Side-chain substitutions in a minibinder against LolB

The target was the outer-membrane lipoprotein LolB from Wohlfahrtiimonas: MSIKRLGLAAAAVLIMTGCATHIPDPNQPLESYTAIGRAALKAPNNSGQASFNWQQISPENLKVIIQGPLGSGRIDLVVTPTESTLKTDDQTYKSESPDVLFSEITGFDWPISGMTSWIVGEPGAASTLVKRDAQNRIESFDEDGWHVEYKKWGHYKQRDIPKTIELTRDNVRLRLLVEHWLY

The starting binder had 64 residues: SFNSMFYMPVSEQREILAQIRRDLAAARGAYAAAGGKSEALRRRVEALEDLAQFFEALLRGEDQ

Predicted complex (target, then binder):
Amino acid sequence: MSIKRLGLAAAAVLIMTGCATHIPDPNQPLESYTAIGRAALKAPNNSGQASFNWQQISPENLKVIIQGPLGSGRIDLVVTPTESTLKTDDQTYKSESPDVLFSEITGFDWPISGMTSWIVGEPGAASTLVKRDAQNRIESFDEDGWHVEYKKWGHYKQRDIPKTIELTRDNVRLRLLVEHWLY
Amino acid sequence: SFNSMFYMPVSEQREILAQIRRDLAAARGAYAAAGGKSEALRRRVEALEDLAQFFEALLRGEDQ
Repeated sequence: MSIKRLGLAAAAVLIMTGCATHIPDPNQPLESYTAIGRAALKAPNNSGQASFNWQQISPENLKVIIQGPLGSGRIDLVVTPTESTLKTDDQTYKSESPDVLFSEITGFDWPISGMTSWIVGEPGAASTLVKRDAQNRIESFDEDGWHVEYKKWGHYKQRDIPKTIELTRDNVRLRLLVEHWLY
Repeated sequence: SFNSMFYMPVSEQREILAQIRRDLAAARGAYAAAGGKSEALRRRVEALEDLAQFFEALLRGEDQ
């Protein structure tokens, strides 16, 4: 038996005991996480795609990095409790509302504030028409003028978590694929 | 108006999907060659299937 000393310590000890045993309670809302993936937008006369890196410490403290295809542009959105800052390649914009900032730069009323819970499969308090699948997971709901649909669920660290999410409002469709979760 | 930095022509989207499908076929072949027992290859197949479905839905328009 090749005993790699229990102390395969260089990697396992530093990571193993502190980090590996602290998984967020799956029966509580997930408020801190990183989601990395892709987004596609389709509207009658527009289509586009981007990659996203959504780094959330809390619903009021997050950073979203959005990058166009083939490095065609980058948006850094930083949200704090009192102010949001959006940085493009050329300019920096500020507002109390991250939704206003994102809307002005992208041309769409993206609900950044709602997405802090929607991306992890959690309708907000204003949600209506909540539907569940056969495994009692959220299938769809309406909130803030958006229809949110969880097209596919995954499972990671003891929690069912969305894989493919579709948001529709009027003739606009925003589809998310979350490729990696960290929490 | 939509910011042009995110625009991707349909022809380019189709080329990306075609490459994803080639990669998926190769990954499925590798997984089968490993006897269907490699967790890493199974995850790669699953990731490529998800990505292919993402671009397929985008190119079809409506996904109901």

The site lay mostly on the target's strands. In binder helix 1, F2, M5 and F6 covered a patch including target A50, I66, G73, I75 and F108. In helix 3, D50, L51, F54, A57 and L58 lay around target A40 and L177, among the basic R38, K152, K163 and R175. The structures described here, like every gain or loss in binding, were computed rather than measured. Each trial was compared with the parent sequence, meaning the best design up to that point.

In trial 1, Q53G+F55Y rendered the binder more potent in predicted binding. F55 had only grazed target R38 and Q49, whereas Y55 hydrogen-bonded to R38. Position 53 made no lasting contact before or after. Tyrosine's hydroxyl plausibly suited this polar edge, though neither substitution was tested alone. The variant became the parent sequence.

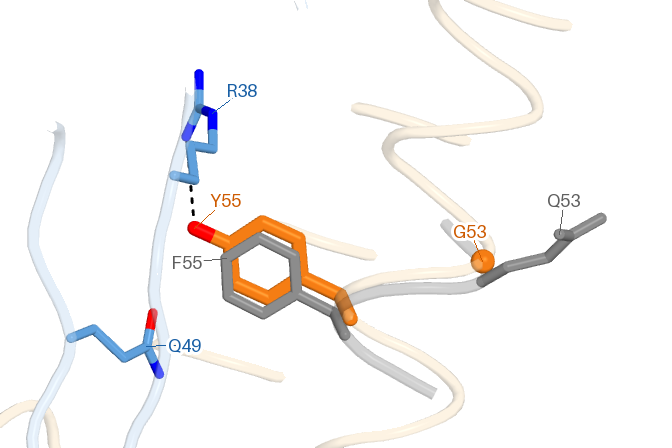
F55Y+Q53G near target R38 and Q49, with old side chains gray, new ones orange and target residues blue. These views use one predicted model apiece and draw its polar contacts as dashes; the discussion ignores those that don't recur across predictions.

In trial 2, predicted binding with E12V+L51K+F54I worsened sharply. K51 put a positive charge beside target R38, and I54 lost the phenylalanine's packing on target R38 and A39. V12 gave up a faint contact with target L70. Charge repulsion and a smaller packing surface probably both contributed, and the parent sequence stayed.

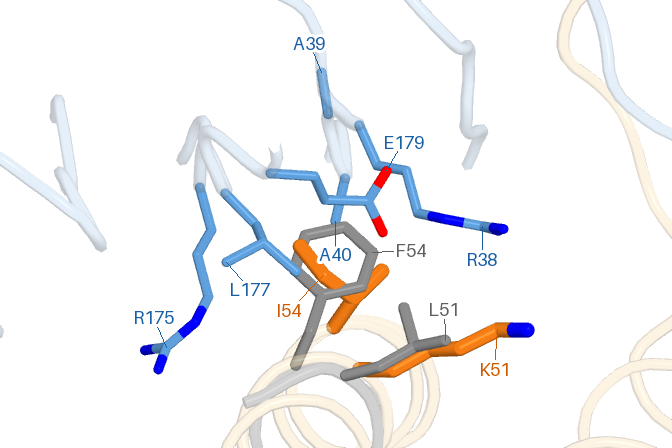
F54I+L51K near target R38, A39, A40, R175 and L177.

With E12M+R60E+E62D engineered in for trial 3, the target was predicted to find the binder a tighter partner. M12 packed against target L70, which glutamate had only brushed, and binder F2 gained contacts with target L41, S47 and G48. Neither E60 nor D62 made steady contact, although added negative charge may have suited this basic surface. All three were carried forward.

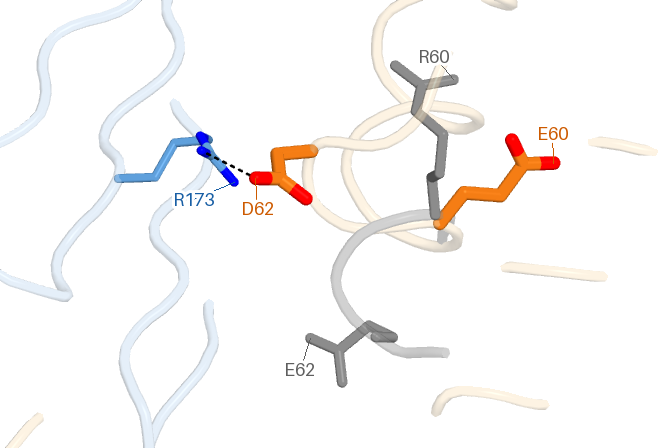
E62D+R60E near target R173, with the old binder laid onto the new pose.

In trial 4, M5Q+D50V+L59E rendered the binder far less potent in the predictions. Q5 kept the backbone hydrogen bond to target S72 but lost packing on target R74 and I75. V50 still touched target K152 and K163, but an uncharged side chain could not keep the salt bridges to them. E59 made no steady contact. The variant was dropped.

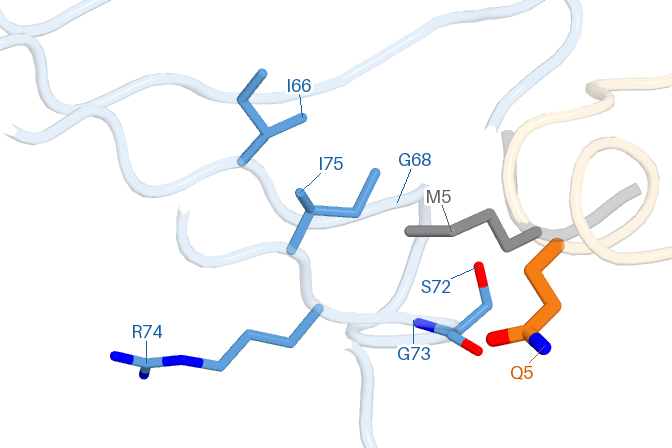
M5Q near target S72, G73, R74 and I75.

In trial 5, computed binding with M5L+F6N+G61L worsened greatly. F6 had nestled against target A50 and I66 and paired its backbone with that of target Q49. The small, polar N6 reached only target P69. The binder shifted, and L5 left target S72 through I75 for F108. New contacts from L61 to target K42 and R173 evidently did not compensate.

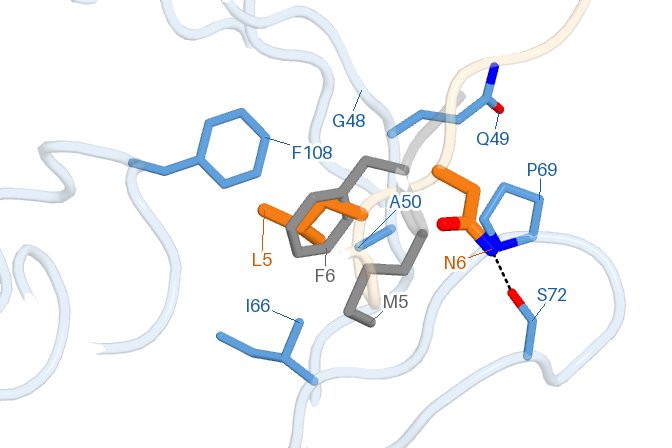
M5L+F6N near target Q49, I66, P69 and F108, with the old binder laid onto the new pose.

With M5L+D50L in trial 6, the target was expected to find the binder a much looser partner. L5 held the backbone bond to target S72 but lost methionine's packing, perhaps because a branched chain could not lie along the strand in the same way. L50, like valine earlier, forfeited the salt bridges to target K152 and K163.

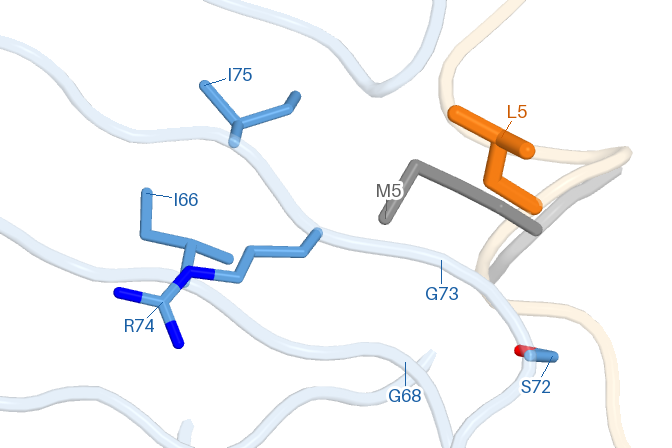
M5L near target S72, G73, R74 and I75.

In trial 7, F2H+M8S+D62Y rendered the modelled binder less potent. F2 had rested on target L41, N46, S47, G48 and F108, while the more polar H2 found no stable contact. S8 hydrogen-bonded to target Q49 but no longer reached P69, and Y62 merely skimmed target K42. The lost nonpolar contact seemingly outweighed the new bond.

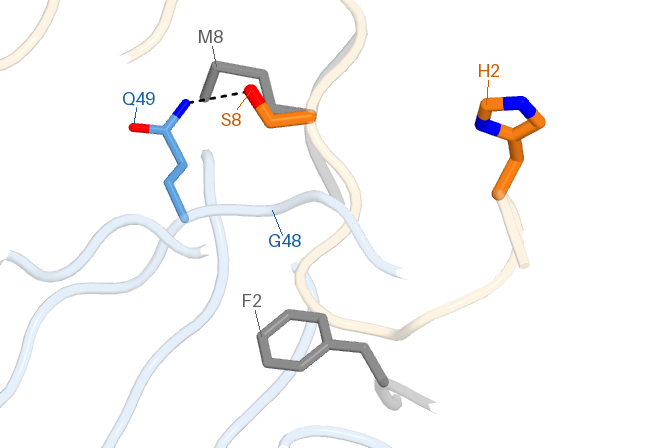
F2H+M8S near target G48 and Q49, with the old binder laid onto the new pose.

In trial 8, predicted binding with F2V+F54S fell steeply. V2 made no lasting contact, and S54 exchanged the ring's packing on target R38, A39, A40 and L177 for a hydrogen bond to target E179. The binder also moved on the site, suggesting that one or both rings had helped to position it.

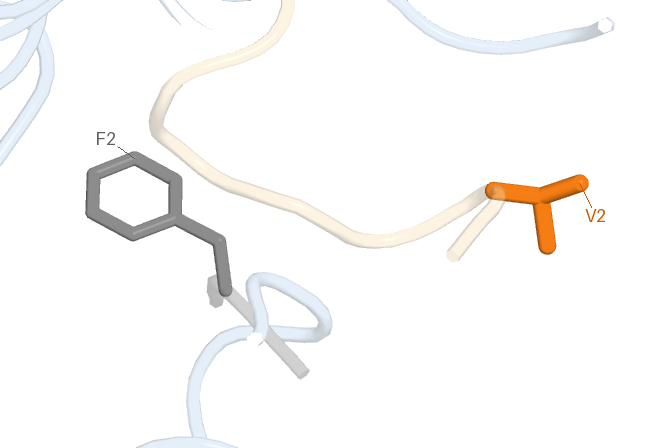
F2V, with the old binder laid onto the new pose and no target residue close enough to draw.

With F2L+F54D in trial 9, the target was predicted to find the binder a far looser partner. No reliable bound arrangement emerged, so the new contacts were unknown. Aspartate might have seemed a match for the nearby target arginines, but it probably could not replace a broad ring over target A40 and L177. The share due to F2L remained unresolved.

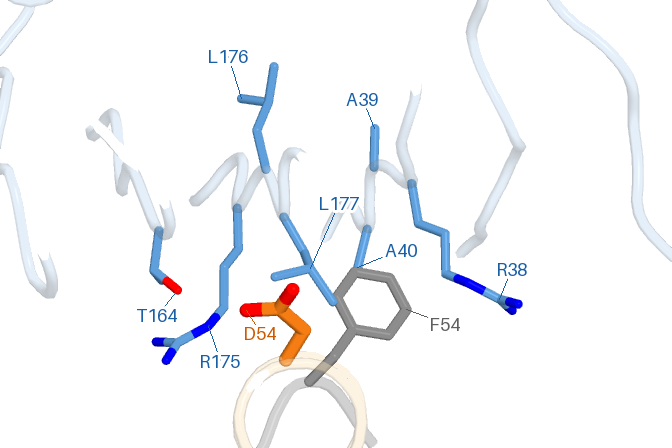
F54D laid onto the parent sequence's pose, near target R38, A40, R175 and L177.

In trial 10, D50F+Y55H+L58E rendered the binder much less potent in computed binding. This variant also could not be placed with confidence. In the parent sequence, D50 had paired with target K152 and K163, Y55 had hydrogen-bonded to target Q49, and L58 had covered target A40. Removing a matched charge while putting another over a nonpolar spot may have unseated helix 3.

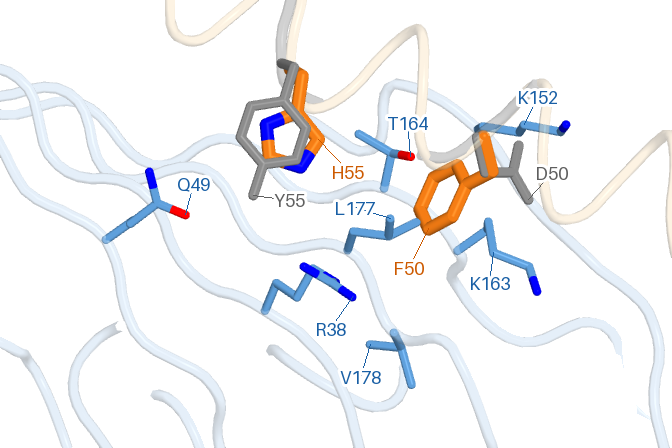
D50F+Y55H laid onto the parent sequence's pose, near target R38, Q49, K152 and K163.

In trial 11, modelled binding with Q13E+F54W+D62E worsened. Yet E13 gained a hydrogen bond to target Q49, W54 extended its packing to target R175 and L176, and E62 formed a salt bridge with target K42. These contacts did not explain the decline. One possible cost lay elsewhere, as binder F2 left target L41, N46 and S47 for T106.

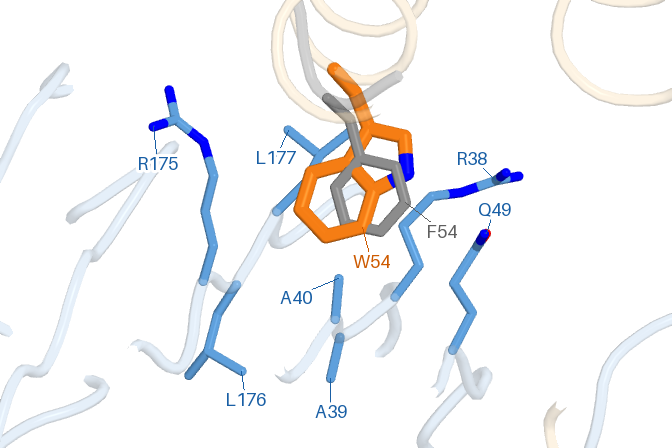
F54W near target R38, A40, R175, L176 and L177.

With M5W+F6Q in trial 12, the target was expected to find the binder a much looser partner. In a shifted pose, W5 took over F6's backbone pairing with target Q49 and its packing on target I66. Q6 was left with glancing contacts. The bulky ring apparently filled in for F6, leaving one residue to anchor the helix where two had done so.

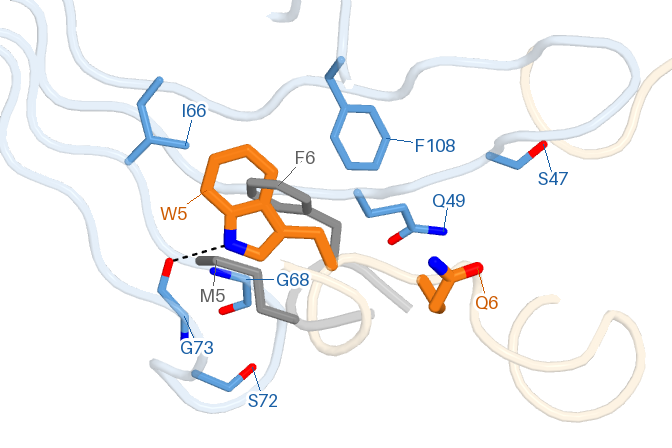
M5W+F6Q near target Q49, I66, G73 and F108.

In trial 13, Q13F+L59T+D62P rendered the binder more potent in the predictions. Q13, in helix 2, had only brushed target Q49, whereas F13 packed against target A40. T59 and P62 made no steady contact. Binder F6 gained packing on target G68 and I75, and binder M8 paired its backbone with target S47, although M12 lost target L70. The added ring plausibly enlarged the nonpolar interface, but its effect was not isolated. This variant became the parent sequence.

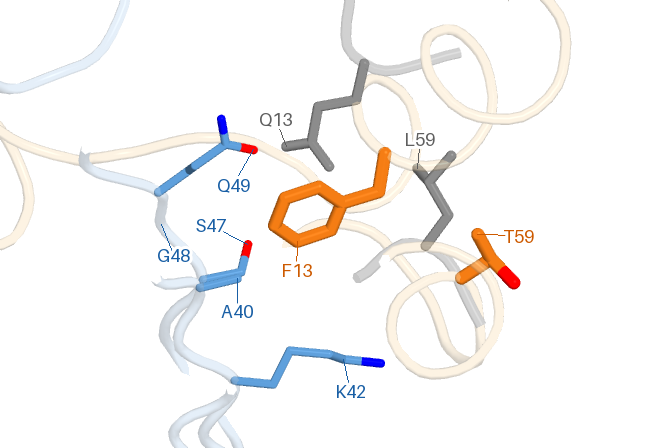
Q13F+L59T near target A40, K42 and Q49.

In trial 14, predicted binding with M5I+F13L worsened greatly. I5 kept methionine's contacts with target S72, G73 and I75, but L13 fell short of target A40. Binder F2 also lost target F108, and binder F6 lost target G68 and I75. The missing ring, or disturbance of helix 1 by the beta-branched isoleucine, could have been responsible.

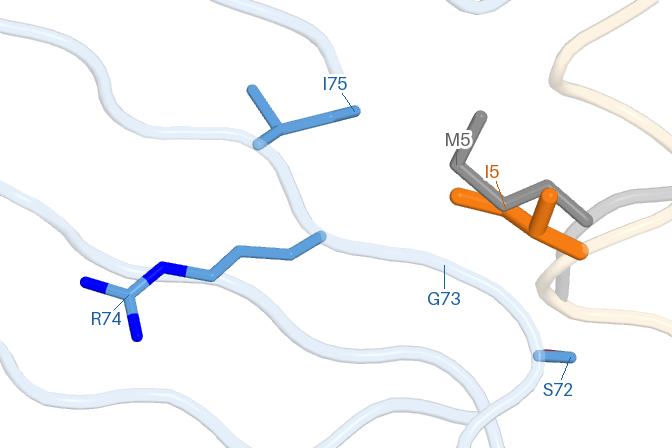
M5I near target S72, G73, R74 and I75.

With F6K+F13Y+A57D in trial 15, the target was predicted to find the binder a far looser partner. K6 lost both the packing around target I66 and the backbone pairing with target Q49, consistent with a charge being unwelcome in that patch. Y13 traded target A40 for a hydrogen bond to the backbone of target G48. A salt bridge from D57 to target R175 did not rescue the variant.

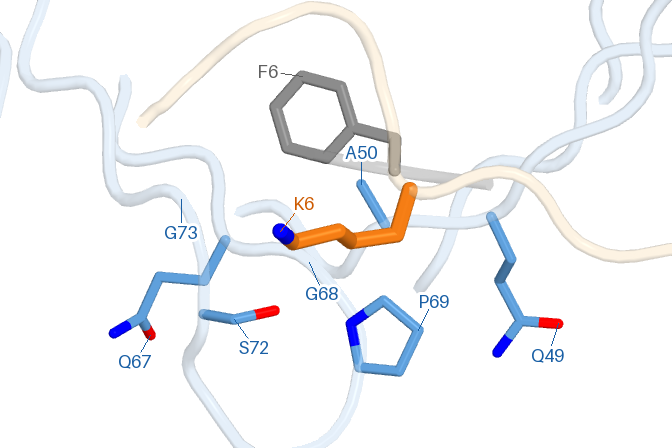
F6K near target Q49, A50, G68 and P69.

In trial 16, F2I+F6T rendered the modelled binder far less potent. T6 preserved the backbone pairing with target Q49 but packed only on target P69, and I2 lost target F108. Binder M5 also slid away from target S72, G73 and I75. Backbone pairing thus appeared insufficient without large side chains to hold helix 1 in place.

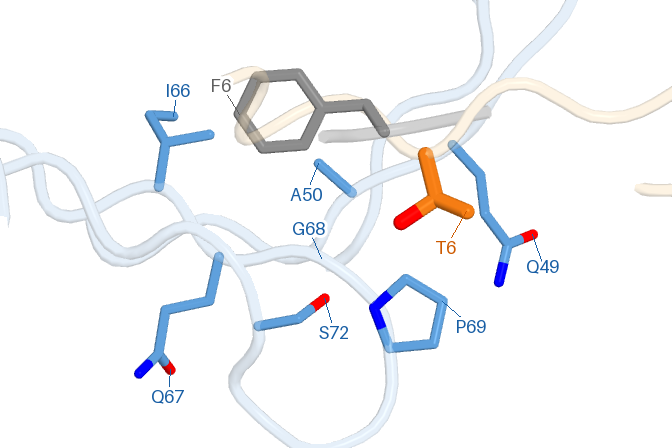
F6T near target Q49, A50, I66 and P69.

In trial 17, computed binding with F2L+F6L worsened. L6 kept the backbone pairing with target Q49 but packed on target F108 in place of A50, I66, G68 and I75. L2 just grazed target T106. The loss was milder than in the preceding trial, suggesting that leucines supplied some of the rings' nonpolar bulk without matching their shape.

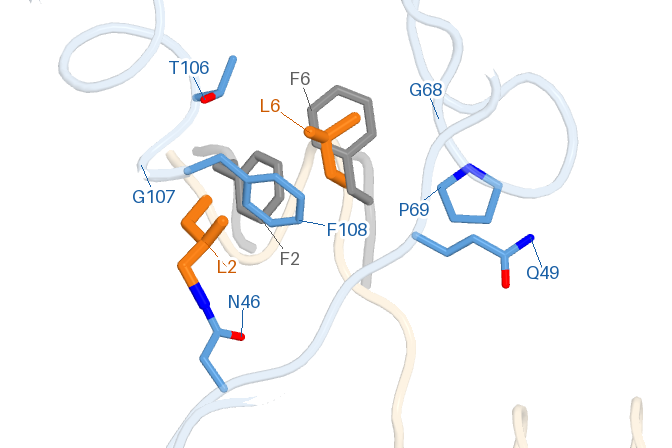
F6L+F2L near target Q49, T106 and F108.

With M5L+F54H+A57F in trial 18, the target was expected to find the binder a looser partner. L5 lost target S72 and I75. H54 hydrogen-bonded to target Q49 but gave up target R175, L176 and L177. F57 spread over a wide area including target A40, K42 and R173, which apparently did not offset those losses. The parent sequence stayed.

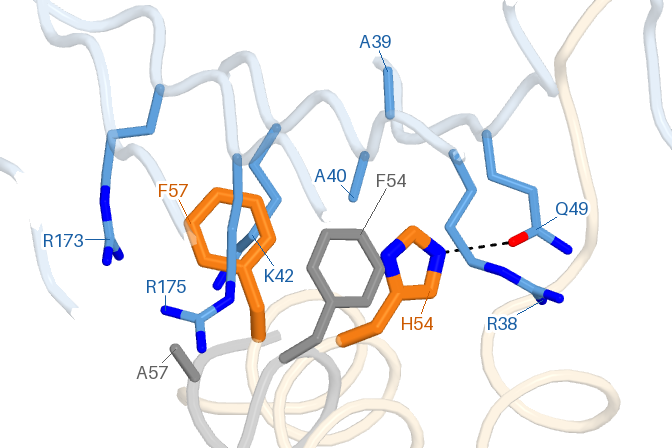
F54H+A57F near target R38, A40, K42, Q49 and R175.

The best design overall came from trial 13. It differed from the start by E12M+Q13F+Q53G+F55Y+L59T+R60E+E62P and ranked far above it in predicted binding, with a confidently modelled interface.

Its sequence was: SFNSMFYMPVSMFREILAQIRRDLAAARGAYAAAGGKSEALRRRVEALEDLAGFYEALTEGPDQ

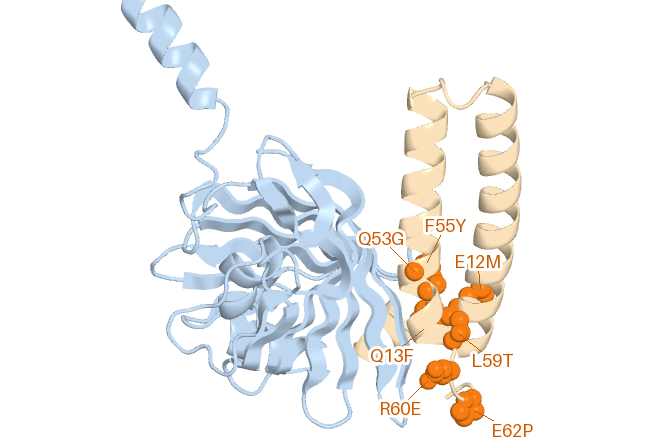
The whole final complex, with the target pale blue, the binder pale orange and side chains that differ from the start as orange spheres.

For this target, the predictions favored two nonpolar anchoring regions edged with matched polar groups. In binder helix 1, they favored phenylalanine at position 2 against target F108, flexible methionine at 5 along target G73 and I75, and phenylalanine at 6 against target A50 and I66, its backbone paired with target Q49. Binder M8 extended that backbone pairing to target S47. In the other region, they favored phenylalanines at 13 and 54 and leucines at 51 and 58, clustered around target R38, A40 and L177. At the edges, they favored aspartate at 50 for target K152 and K163, and tyrosine at 55 for target R38 and Q49.

The predictions disfavored variants that replaced binder F2, M5, F6 or F54, even with other nonpolar residues, as well as those that removed the charge of D50 or set a positive charge beside target R38. Because the substitutions came in groups, each of these preferences is an inference. Across the trials, however, a new hydrogen bond or salt bridge never made up in predicted binding for a disturbed anchor.